The target is an HTH araC/xylS-type domain-containing protein from Chitinophagaceae.

Target sequence: MTNHNHYTLYVLQAVELVKQQIETDPFKHRMCKELLELITPVNRKILEKAFKELYGYRIKAYQVKQRLAFSKNYLQEGMPVKRVAAKCYYRSQSAYCTAFKKEFGLTPTEWIRIIIQRTPPMLN

Starting minibinder: QEEELTEIILKLANEAAMAVLRDDGASARAIQAFFGARHRILNELEGGKEGDESEEEIDRREQRFAQKFPPKVRALLEKLFGFVRKFRKARKKQ

A model of the two together, with the target as the first chain:
Amino acid sequence: MTNHNHYTLYVLQAVELVKQQIETDPFKHRMCKELLELITPVNRKILEKAFKELYGYRIKAYQVKQRLAFSKNYLQEGMPVKRVAAKCYYRSQSAYCTAFKKEFGLTPTEWIRIIIQRTPPMLN
Amino acid sequence: QEEELTEIILKLANEAAMAVLRDDGASARAIQAFFGARHRILNELEGGKEGDESEEEIDRREQRFAQKFPPKVRALLEKLFGFVRKFRKARKKQ
Repeated sequence: MTNHNHYTLYVLQAVELVKQQIETDPFKHRMCKELLELITPVNRKILEKAFKELYGYRIKAYQVKQRLAFSKNYLQEGMPVKRVAAKCYYRSQSAYCTAFKKEFGLTPTEWIRIIIQRTPPMLN
Repeated sequence: QEEELTEIILKLANEAAMAVLRDDGASARAIQAFFGARHRILNELEGGKEGDESEEEIDRREQRFAQKFPPKVRALLEKLFGFVRKFRKARKKQ
């Protein structure tokens, strides 16, 4: 049984569009409501319900998840953790590290160390 | 025929929506107006009734609307509206 058959074509496309926008540029809109206010006419309750039913997350939670995942690219490029935190709209490095650990189970610094240790075994 | 046009319109509507959302130059009001037009188009695809506007009125409105956007986005909108016109004509023949 799928709940997406209960929604209009417009709602289904709107939900897909929100997901695509967050995946493509999770930093474009600081607040989810900024994106949702552009997609008119839409019932926000229905949009949030449909998004959660189809993808398993509230829209804000998905945005946070995508930002944290995308931040791994900046960490791998050598960007300082403090600068990555600011780029992800966190008030502090501590707040970013806490959120990153909640999402991935380890801090950004610990994660970077694991990436370095998993570099293919070549002569030291 | 209508099914093929529906698929093309859905793809173009999504492409245009992403382009409009990524465009840094469009005002919030213009973006919201685009989504209003998209809502009308998608309702038409589901068999929703057309408004009381003539085809000529709709064409003029869509042309004026597309001019609000930069050339790359405008080209997508003109292509989208072109296929919607084809869909409307195909529906009338059936």

All structures and binding outcomes here are computed, not measured.

## Variant 1

Q: Binder Arg22 (helix 1) grazes target Gln21, Thr24 and Lys28. On helix 2, Phe35 packs against target Leu17 and Ile39, and Glu46 touches target Thr8 and hydrogen-bonds to Leu9's backbone. Might p.Arg22Gln+p.Phe35Met+p.Glu46Asp make this a weaker binder?

A: Not weaker; predicted to be stronger, in fact, and it becomes the template, our running best. The new residues keep these contacts except Thr8, while binder Arg38 loses a hydrogen bond to target Gln13. The contacts don't explain the gain.

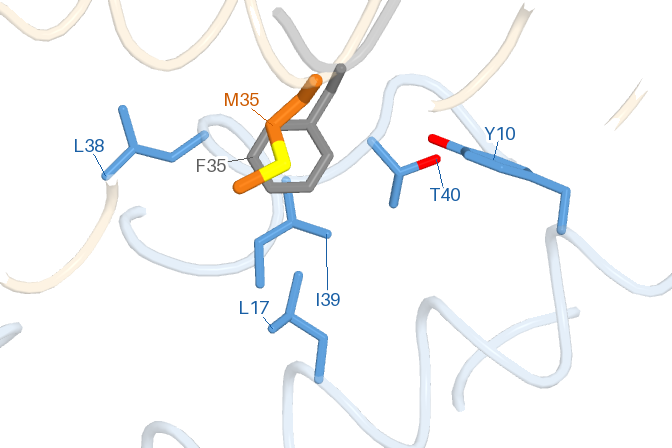
p.Phe35Met near target Leu17 and Ile39, with old side chains gray, new ones orange and target residues blue. Only one of the repeated predictions is pictured each time, with dashes for its possible hydrogen bonds; the discussion ignores those that don't recur across predictions.

## Variant 2

Q: Binder Leu45, on helix 2, rests against target Leu9. What outcome is expected for p.Leu45Phe?

A: Likely much impaired relative to the template, which stays. No reliable complex emerges; perhaps the rigid ring cannot fit where leucine does.

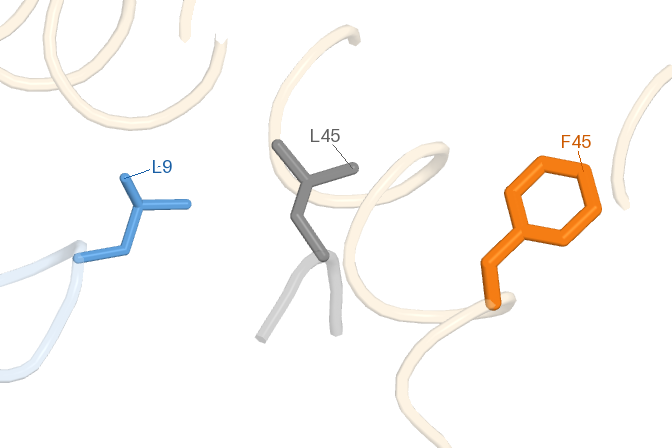
p.Leu45Phe beside target Leu9, overlaid on the template's pose.

## Variant 3

Q: Binder Gln32, on helix 2, hydrogen-bonds to target Glu37's backbone and packs against Leu38. Does the binder bind better with p.Gln32Gly?

A: No, it is predicted to bind worse. Glycine makes no lasting contact, suggesting that glutamine's reach and amide matter. The template stays.

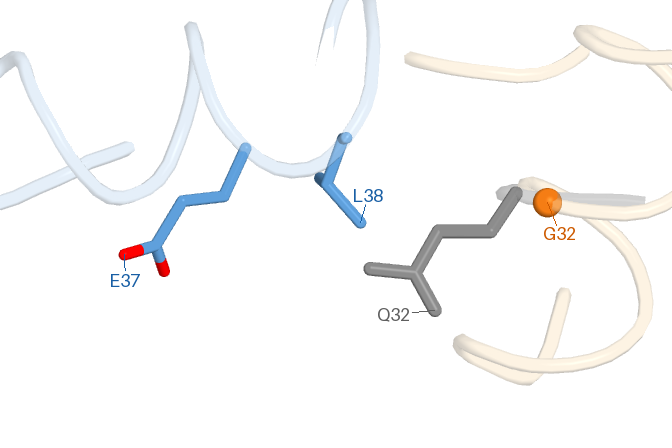
p.Gln32Gly near target Glu37 and Leu38.

## Variant 4

Q: On binder helix 1, Ala13 has no steady partner and Asn14 hydrogen-bonds to target Gln20. On helix 2, His39 lies against target Tyr10. Would p.Ala13Ser+p.Asn14Phe+p.His39Phe be a step backward?

A: No, a predicted step forward, and the new template. Ser13 hydrogen-bonds to target Gln13, Phe14 covers target Gln13, Glu16, Leu17 and Gln20, and Phe39 meets target Tyr10 and Pro41. Broader packing plausibly outweighs the lost Gln20 bond, though the three changes share the credit.

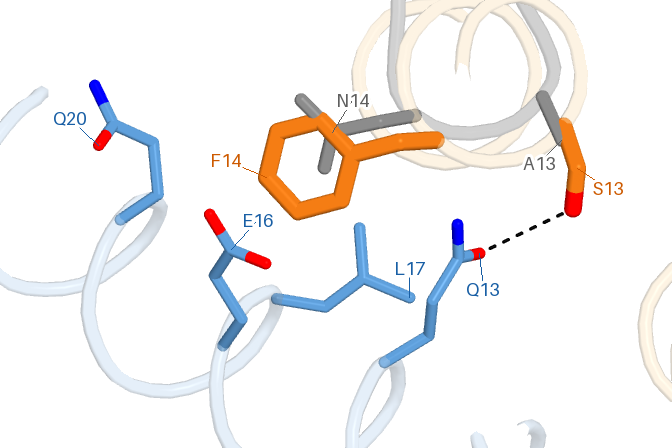
p.Ala13Ser and p.Asn14Phe near target Gln13, Glu16, Leu17 and Gln20.

## Variant 5

Q: Binder Gln32 grips target Glu37, Leu38 and Thr40. Further along helix 2, Arg38 packs against target Tyr10 and now hydrogen-bonds to Gln13 again, while Phe39 meets target Tyr10 and Pro41. With p.Gln32Trp+p.Arg38Ala+p.Phe39Tyr, would the complex be more or less stable?

A: Far less stable in the prediction, with no convincing binding mode. Losing two polar side-chain contacts while adding bulk may be responsible. The template stays.

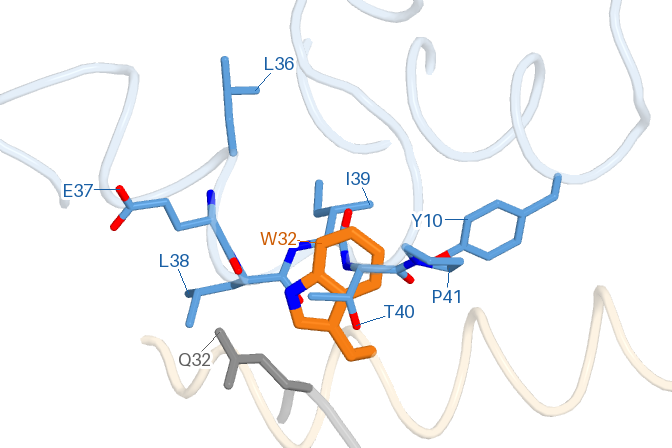
p.Gln32Trp near target Glu37, Leu38 and Thr40, overlaid on the template's pose.

## Variant 6

Q: Binder Ala17, on helix 1, touches target Leu17, while binder Arg38 and Phe39 share target Tyr10. Would p.Ala17Leu+p.Arg38Glu+p.Phe39Met hurt how the binder sticks?

A: Yes, it's predicted to hurt badly, leaving the placement uncertain. Leucine may crowd the helix, and glutamate reverses arginine's charge and shortens its reach. The template stays.

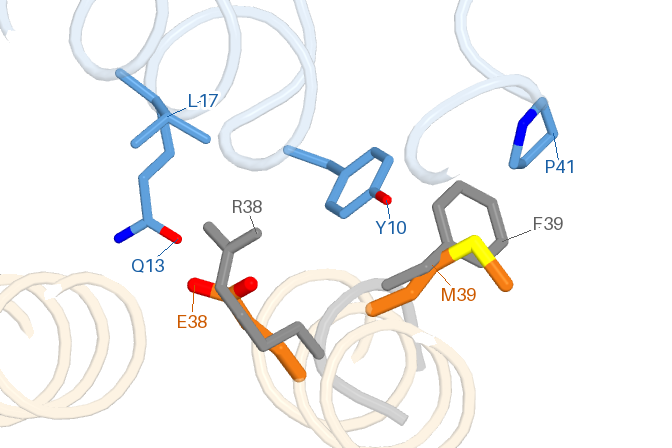
p.Arg38Glu and p.Phe39Met near target Tyr10, Gln13 and Pro41.

## Variant 7

Q: Binder Gln22 skims the target around Thr24, Met35 has a backbone hydrogen bond to target Tyr10 and packs against Ile39, and Arg38 bridges target Tyr10 and Gln13. Could p.Gln22Trp+p.Met35Gly+p.Arg38Thr weaken binding?

A: Yes, a much weaker binder is predicted, without a dependable pose. Glycine and threonine probably leave gaps, and both favor helices less than the residues they replace. The template stays.

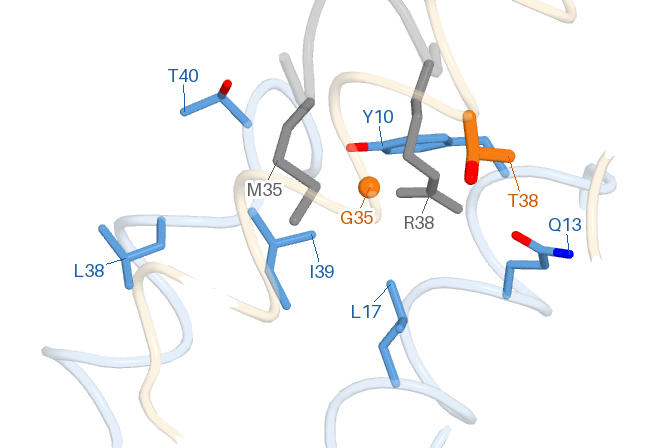
p.Met35Gly and p.Arg38Thr near target Tyr10, Gln13 and Ile39, overlaid on the template's pose.

## Variant 8

Q: Binder Ala17 sets its methyl group against target Leu17. How is p.Ala17Gly expected to compare with the template?

A: Likely improved, and it becomes the template. Gly17 only brushes target Leu17, but binder Leu21 now packs against that leucine, and binder Phe14 gains a backbone hydrogen bond to target Gln13. Removing the methyl may let helix 1 settle closer, outweighing glycine's usual cost in a helix.

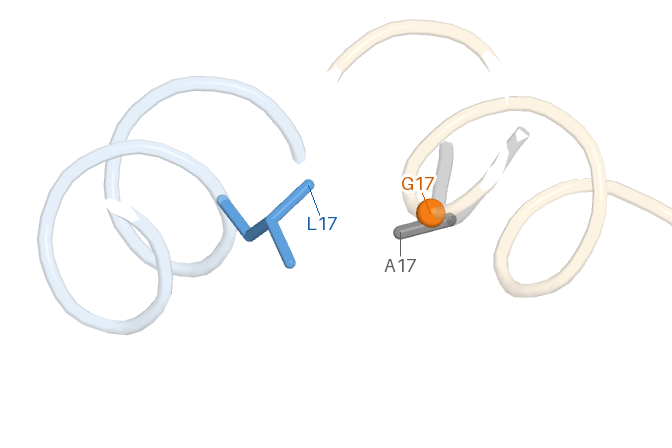
p.Ala17Gly opposite target Leu17.

## Variant 9

Q: Binder Leu10 (helix 1), Leu42 and Asp46 (helix 2) surround target Leu9, with Asp46 hydrogen-bonding to its backbone. Does p.Leu10Ala+p.Leu42Lys+p.Asp46Ile give better binding?

A: No, far worse in the model, which finds no trustworthy arrangement. The changes shrink a hydrophobic contact, put charge in a greasy patch and remove a hydrogen-bond acceptor; any could contribute. The template stays.

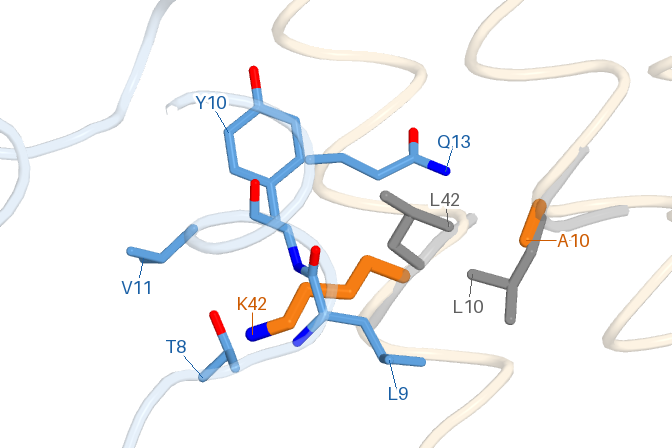
p.Leu10Ala and p.Leu42Lys around target Leu9, Tyr10 and Gln13, overlaid on the template's pose.

## Variant 10

Q: Binder Leu10 touches target Leu9 and Gln13, loop residue Asp23 grazes target Lys28, and Leu42 packs against target Leu9, Tyr10 and Gln13. Would p.Leu10Met+p.Asp23Glu+p.Leu42Trp set the binder back?

A: Yes, predicted binding worsens sharply, so the template stays. Glu23 remains peripheral and Met10 leaves target Leu9. Trp42 keeps its partners and hydrogen-bonds to target Gln13, but binder Ser13, Phe14 and Asp46 lose their hydrogen bonds. The large indole may displace its neighbors.

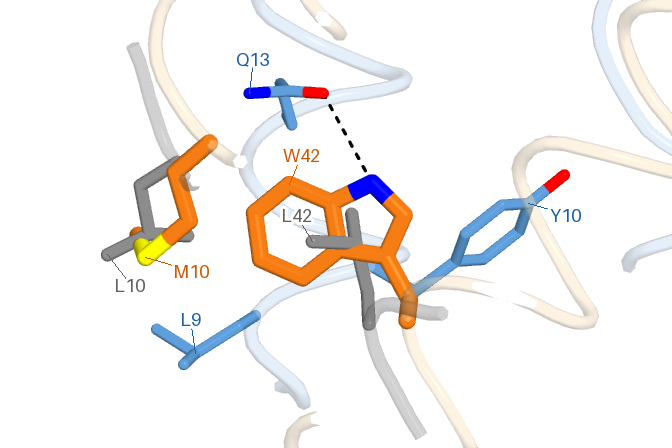
p.Leu10Met and p.Leu42Trp near target Leu9, Tyr10 and Gln13.

## Variant 11

Q: Binder Leu10 packs against target Leu9, Met35 against target Ile39, and Phe39 against target Tyr10 and Pro41. Would p.Leu10Val+p.Met35Asn+p.Phe39Ile make the complex more or less stable?

A: About equally stable, as modelled, and the template stays. Val10 loses target Leu9, Asn35 keeps target Ile39 and hydrogen-bonds to Leu38's backbone, and Ile39 of the binder meets target Tyr10 and Thr40. Binder Arg38 also reaches target Leu17 and Ile39's backbone. Gains and losses seem to cancel.

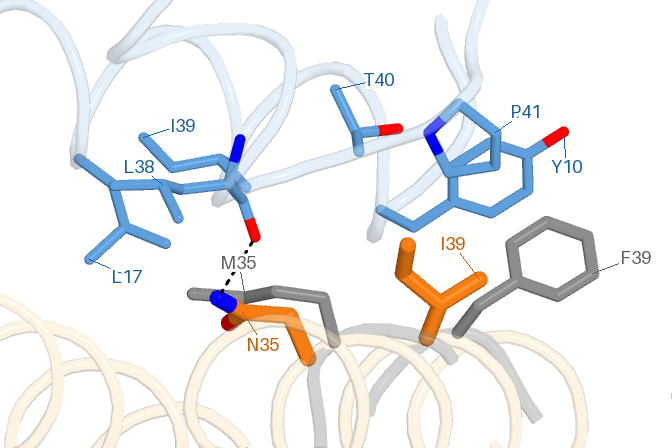
p.Met35Asn and p.Phe39Ile near target Tyr10, Leu38, Ile39 and Thr40.

## Variant 12

Q: Binder Met35, Arg38 and Phe39 all contact target Tyr10. Would p.Met35Phe+p.Arg38Gly+p.Phe39Trp harm binding?

A: Yes, severe harm is predicted, with no clear docking position. The starting design accommodated Phe35, so losing arginine or adding tryptophan seems the likelier cause. The template stays.

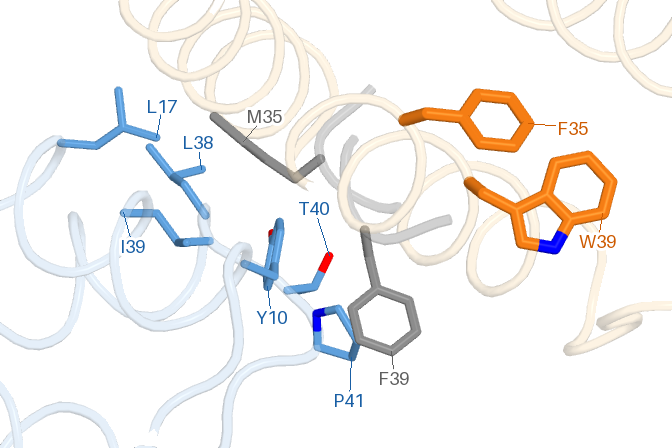
p.Met35Phe and p.Phe39Trp near target Tyr10, Ile39 and Pro41, overlaid on the template's pose.

## Variant 13

Q: Binder Phe14 spreads over target Glu16, Leu17 and Gln20, with a backbone hydrogen bond to Gln13. Might p.Phe14Val make a weaker binder?

A: Yes, weaker by prediction, so the template stays. Val14 reaches only target Glu16, and binder Gln32 loses target Thr40. Hydrophobicity alone seems insufficient here without the ring's breadth.

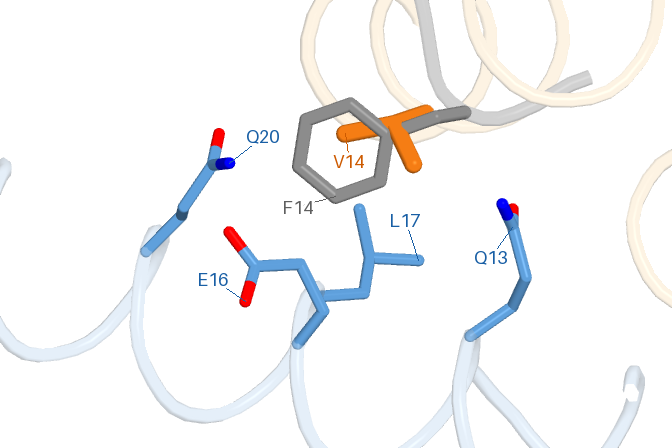
p.Phe14Val near target Gln13, Glu16, Leu17 and Gln20.

## Variant 14

Q: Binder Phe14 covers target Glu16, Leu17 and Gln20. On helix 2, Ile31 packs against target Leu38 and Gly36 grazes target Thr40. What should we expect from p.Phe14Trp+p.Ile31Leu+p.Gly36Trp?

A: Binding is likely much impaired, and no credible complex forms. Two tryptophans may overfill the interface, though neither is tested alone. The template stays.

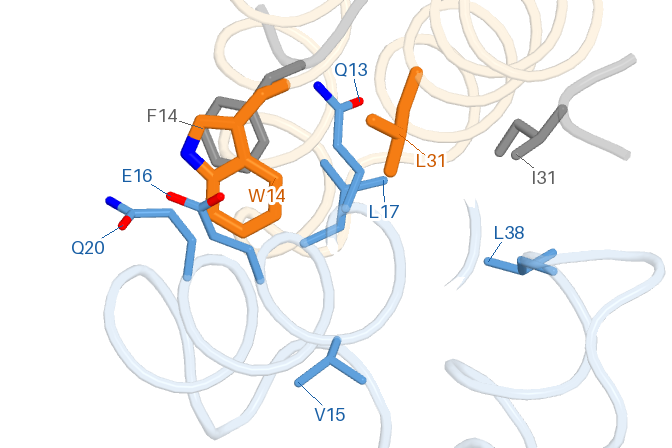
p.Phe14Trp and p.Ile31Leu near target Leu17, Gln20 and Leu38, overlaid on the template's pose.

## Variant 15

Q: Binder Leu21, on helix 1, nestles among target Leu17, Leu35 and Leu38. Binder Gln32 and Arg38 hydrogen-bond to target Glu37 and Gln13, respectively. Is binding better with p.Leu21Val+p.Gln32Met+p.Arg38Gly?

A: No, it is computed to be far worse, with the pose unresolved. Valine may fall short of the leucine cluster, and both side-chain hydrogen bonds are forfeited. The template stays.

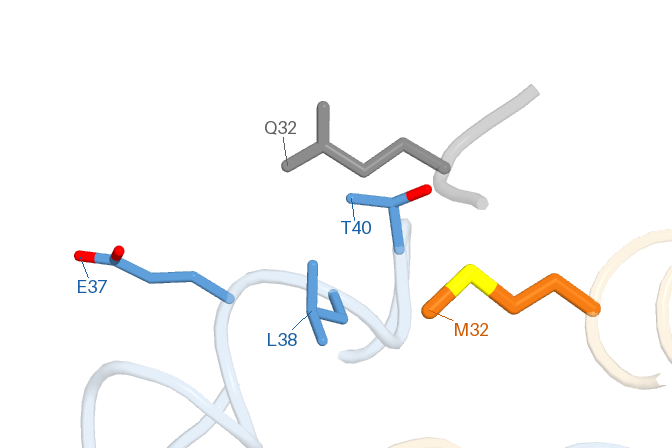
p.Gln32Met near target Glu37, Leu38 and Thr40, overlaid on the template's pose.

## Variant 16

Q: Binder Gln32 holds target Glu37, Leu38 and Thr40, Leu42 packs against target Leu9, Tyr10 and Gln13, and Leu45 now only skims target Leu9. Would p.Gln32Ile+p.Leu42Phe+p.Leu45Lys be a step backward?

A: Yes, a large one in the prediction, with no reliable placement. Isoleucine lacks glutamine's amide, and a ring and a charge may suit target Leu9's surroundings poorly. The template stays.

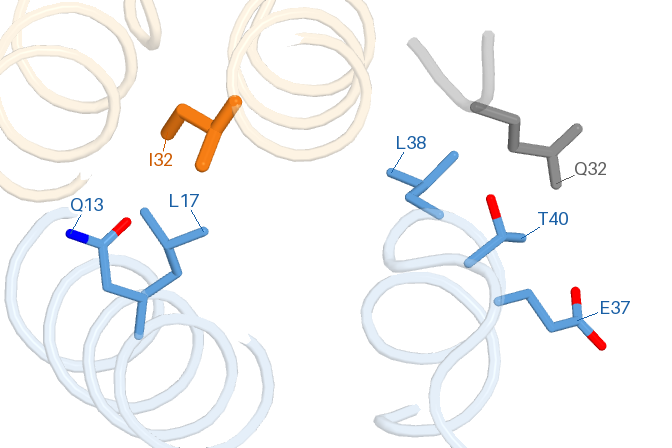
p.Gln32Ile near target Glu37, Leu38 and Thr40, overlaid on the template's pose.

## Variant 17

Q: Binder Leu10 and Ser13 hydrogen-bond to target Gln13, the former through its backbone, and Asp46 bonds to target Leu9's backbone. Is the complex more or less stable with p.Leu10Ile+p.Ser13Asn+p.Asp46Pro?

A: Much less stable, as computed, so the template stays. The binder shifts and all three bonds vanish. Ile10 still touches target Leu9, but binder Leu42 no longer does. Proline may distort helix 2.

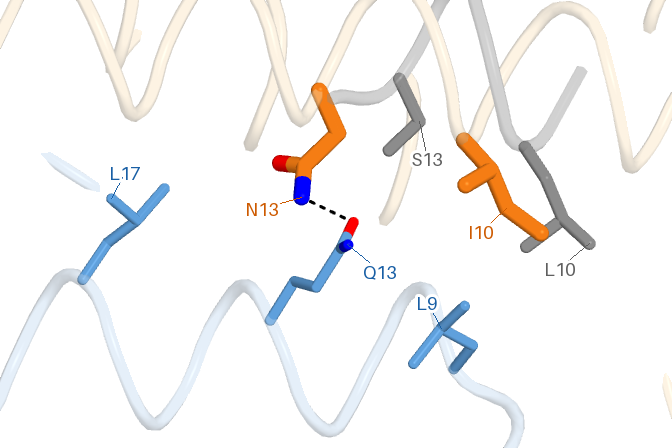
p.Leu10Ile and p.Ser13Asn near target Leu9 and Gln13, with the template overlaid on the variant's pose.

## Variant 18

Q: Binder Phe14 covers target Glu16, Leu17 and Gln20, loop residue Asp24 forms a salt bridge with target Lys28, and Ala28 (helix 2) brushes target Leu38. Would p.Phe14His+p.Asp24Glu+p.Ala28Glu hurt binding?

A: Yes, it's predicted to hurt, and the template stays. His14 keeps the packing and hydrogen-bonds to target Gln20, while Glu28 rests against target Leu38. However, Glu24 loses the salt bridge and binder Gln32 loses target Thr40. Keeping a charge apparently doesn't guarantee keeping its geometry.

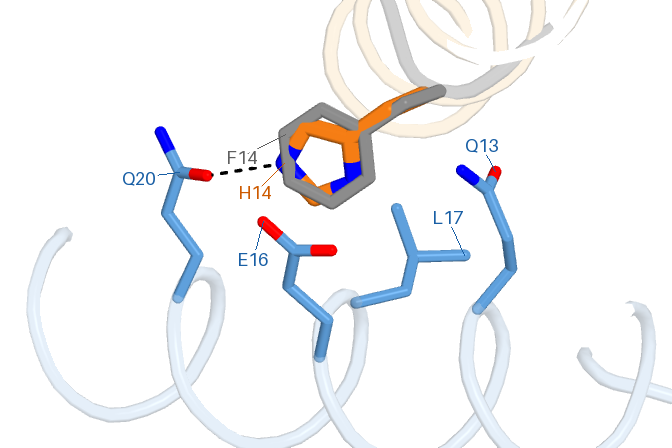
p.Phe14His near target Gln13, Glu16, Leu17 and Gln20.

## Variant 19

Q: Binder Gly17 brushes target Leu17, Arg38 bridges target Tyr10 and Gln13, and Asp46 bonds to target Leu9's backbone. Could p.Gly17Thr+p.Arg38Gln+p.Asp46Glu leave a weaker binder?

A: Yes, far weaker in the model, so the template stays. Glu46 keeps the bond and adds target Thr8, but Gln38 only grazes target Tyr10. Thr17 packs against target Leu17 while binder Leu21 loses all three leucine partners, suggesting that threonine props helix 1 away.

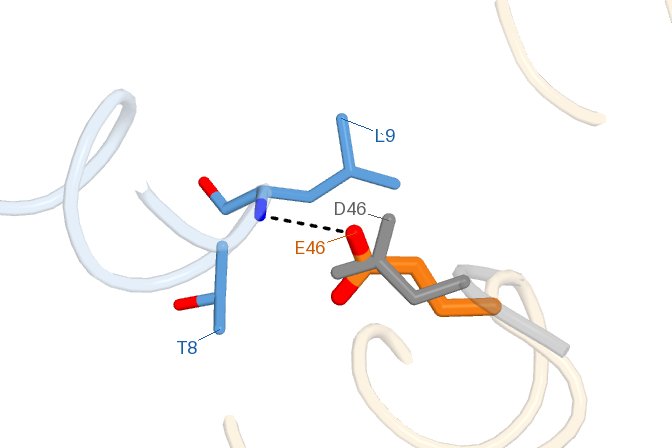
p.Asp46Glu near target Thr8 and Leu9.

## What the target wants

The best design is variant 8, which also carries the substitutions of variants 1 and 4. Its modelled interface is confident, and it is predicted to bind far better than the start.

Final minibinder: QEEELTEIILKLSFEAGMAVLQDDGASARAIQAFMGARFRILNELDGGKEGDESEEEIDRREQRFAQKFPPKVRALLEKLFGFVRKFRKARKKQ

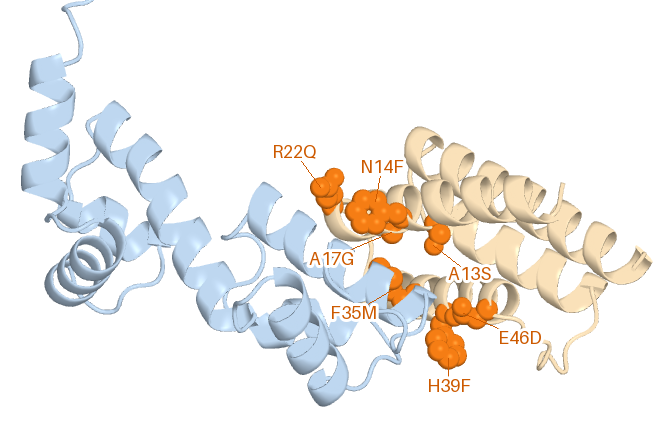
The final complex, with the target pale blue, the binder pale orange and side chains that differ from the start as orange spheres.

On binder helix 1, the predictions favor a broad hydrophobic ring at 14 and minimal bulk at 17. Phe14 and Met18 cover target Leu17 and Gln20, while Leu21, alongside Ile31 from helix 2, packs into the target's leucine cluster.

Around target Leu9, the predictions favor leucines at binder 42 and 45. Binder Phe39 suits target Tyr10 and Pro41, although positions 10, 35 and 39 tolerate a joint change to valine, asparagine and isoleucine.

The favored polar contacts are binder Gln32 to target Glu37's backbone, Ser13 and Arg38 to target Gln13, Asp24 to target Lys28, and an acid at 46 to target Leu9's backbone.

The clearest things to avoid are glycine at 32, valine at 14 and phenylalanine at 45, each tested alone. Every variant that replaces Arg38 or introduces tryptophan is also predicted to bind far worse, but those changes always come with others, so their individual cost remains uncertain.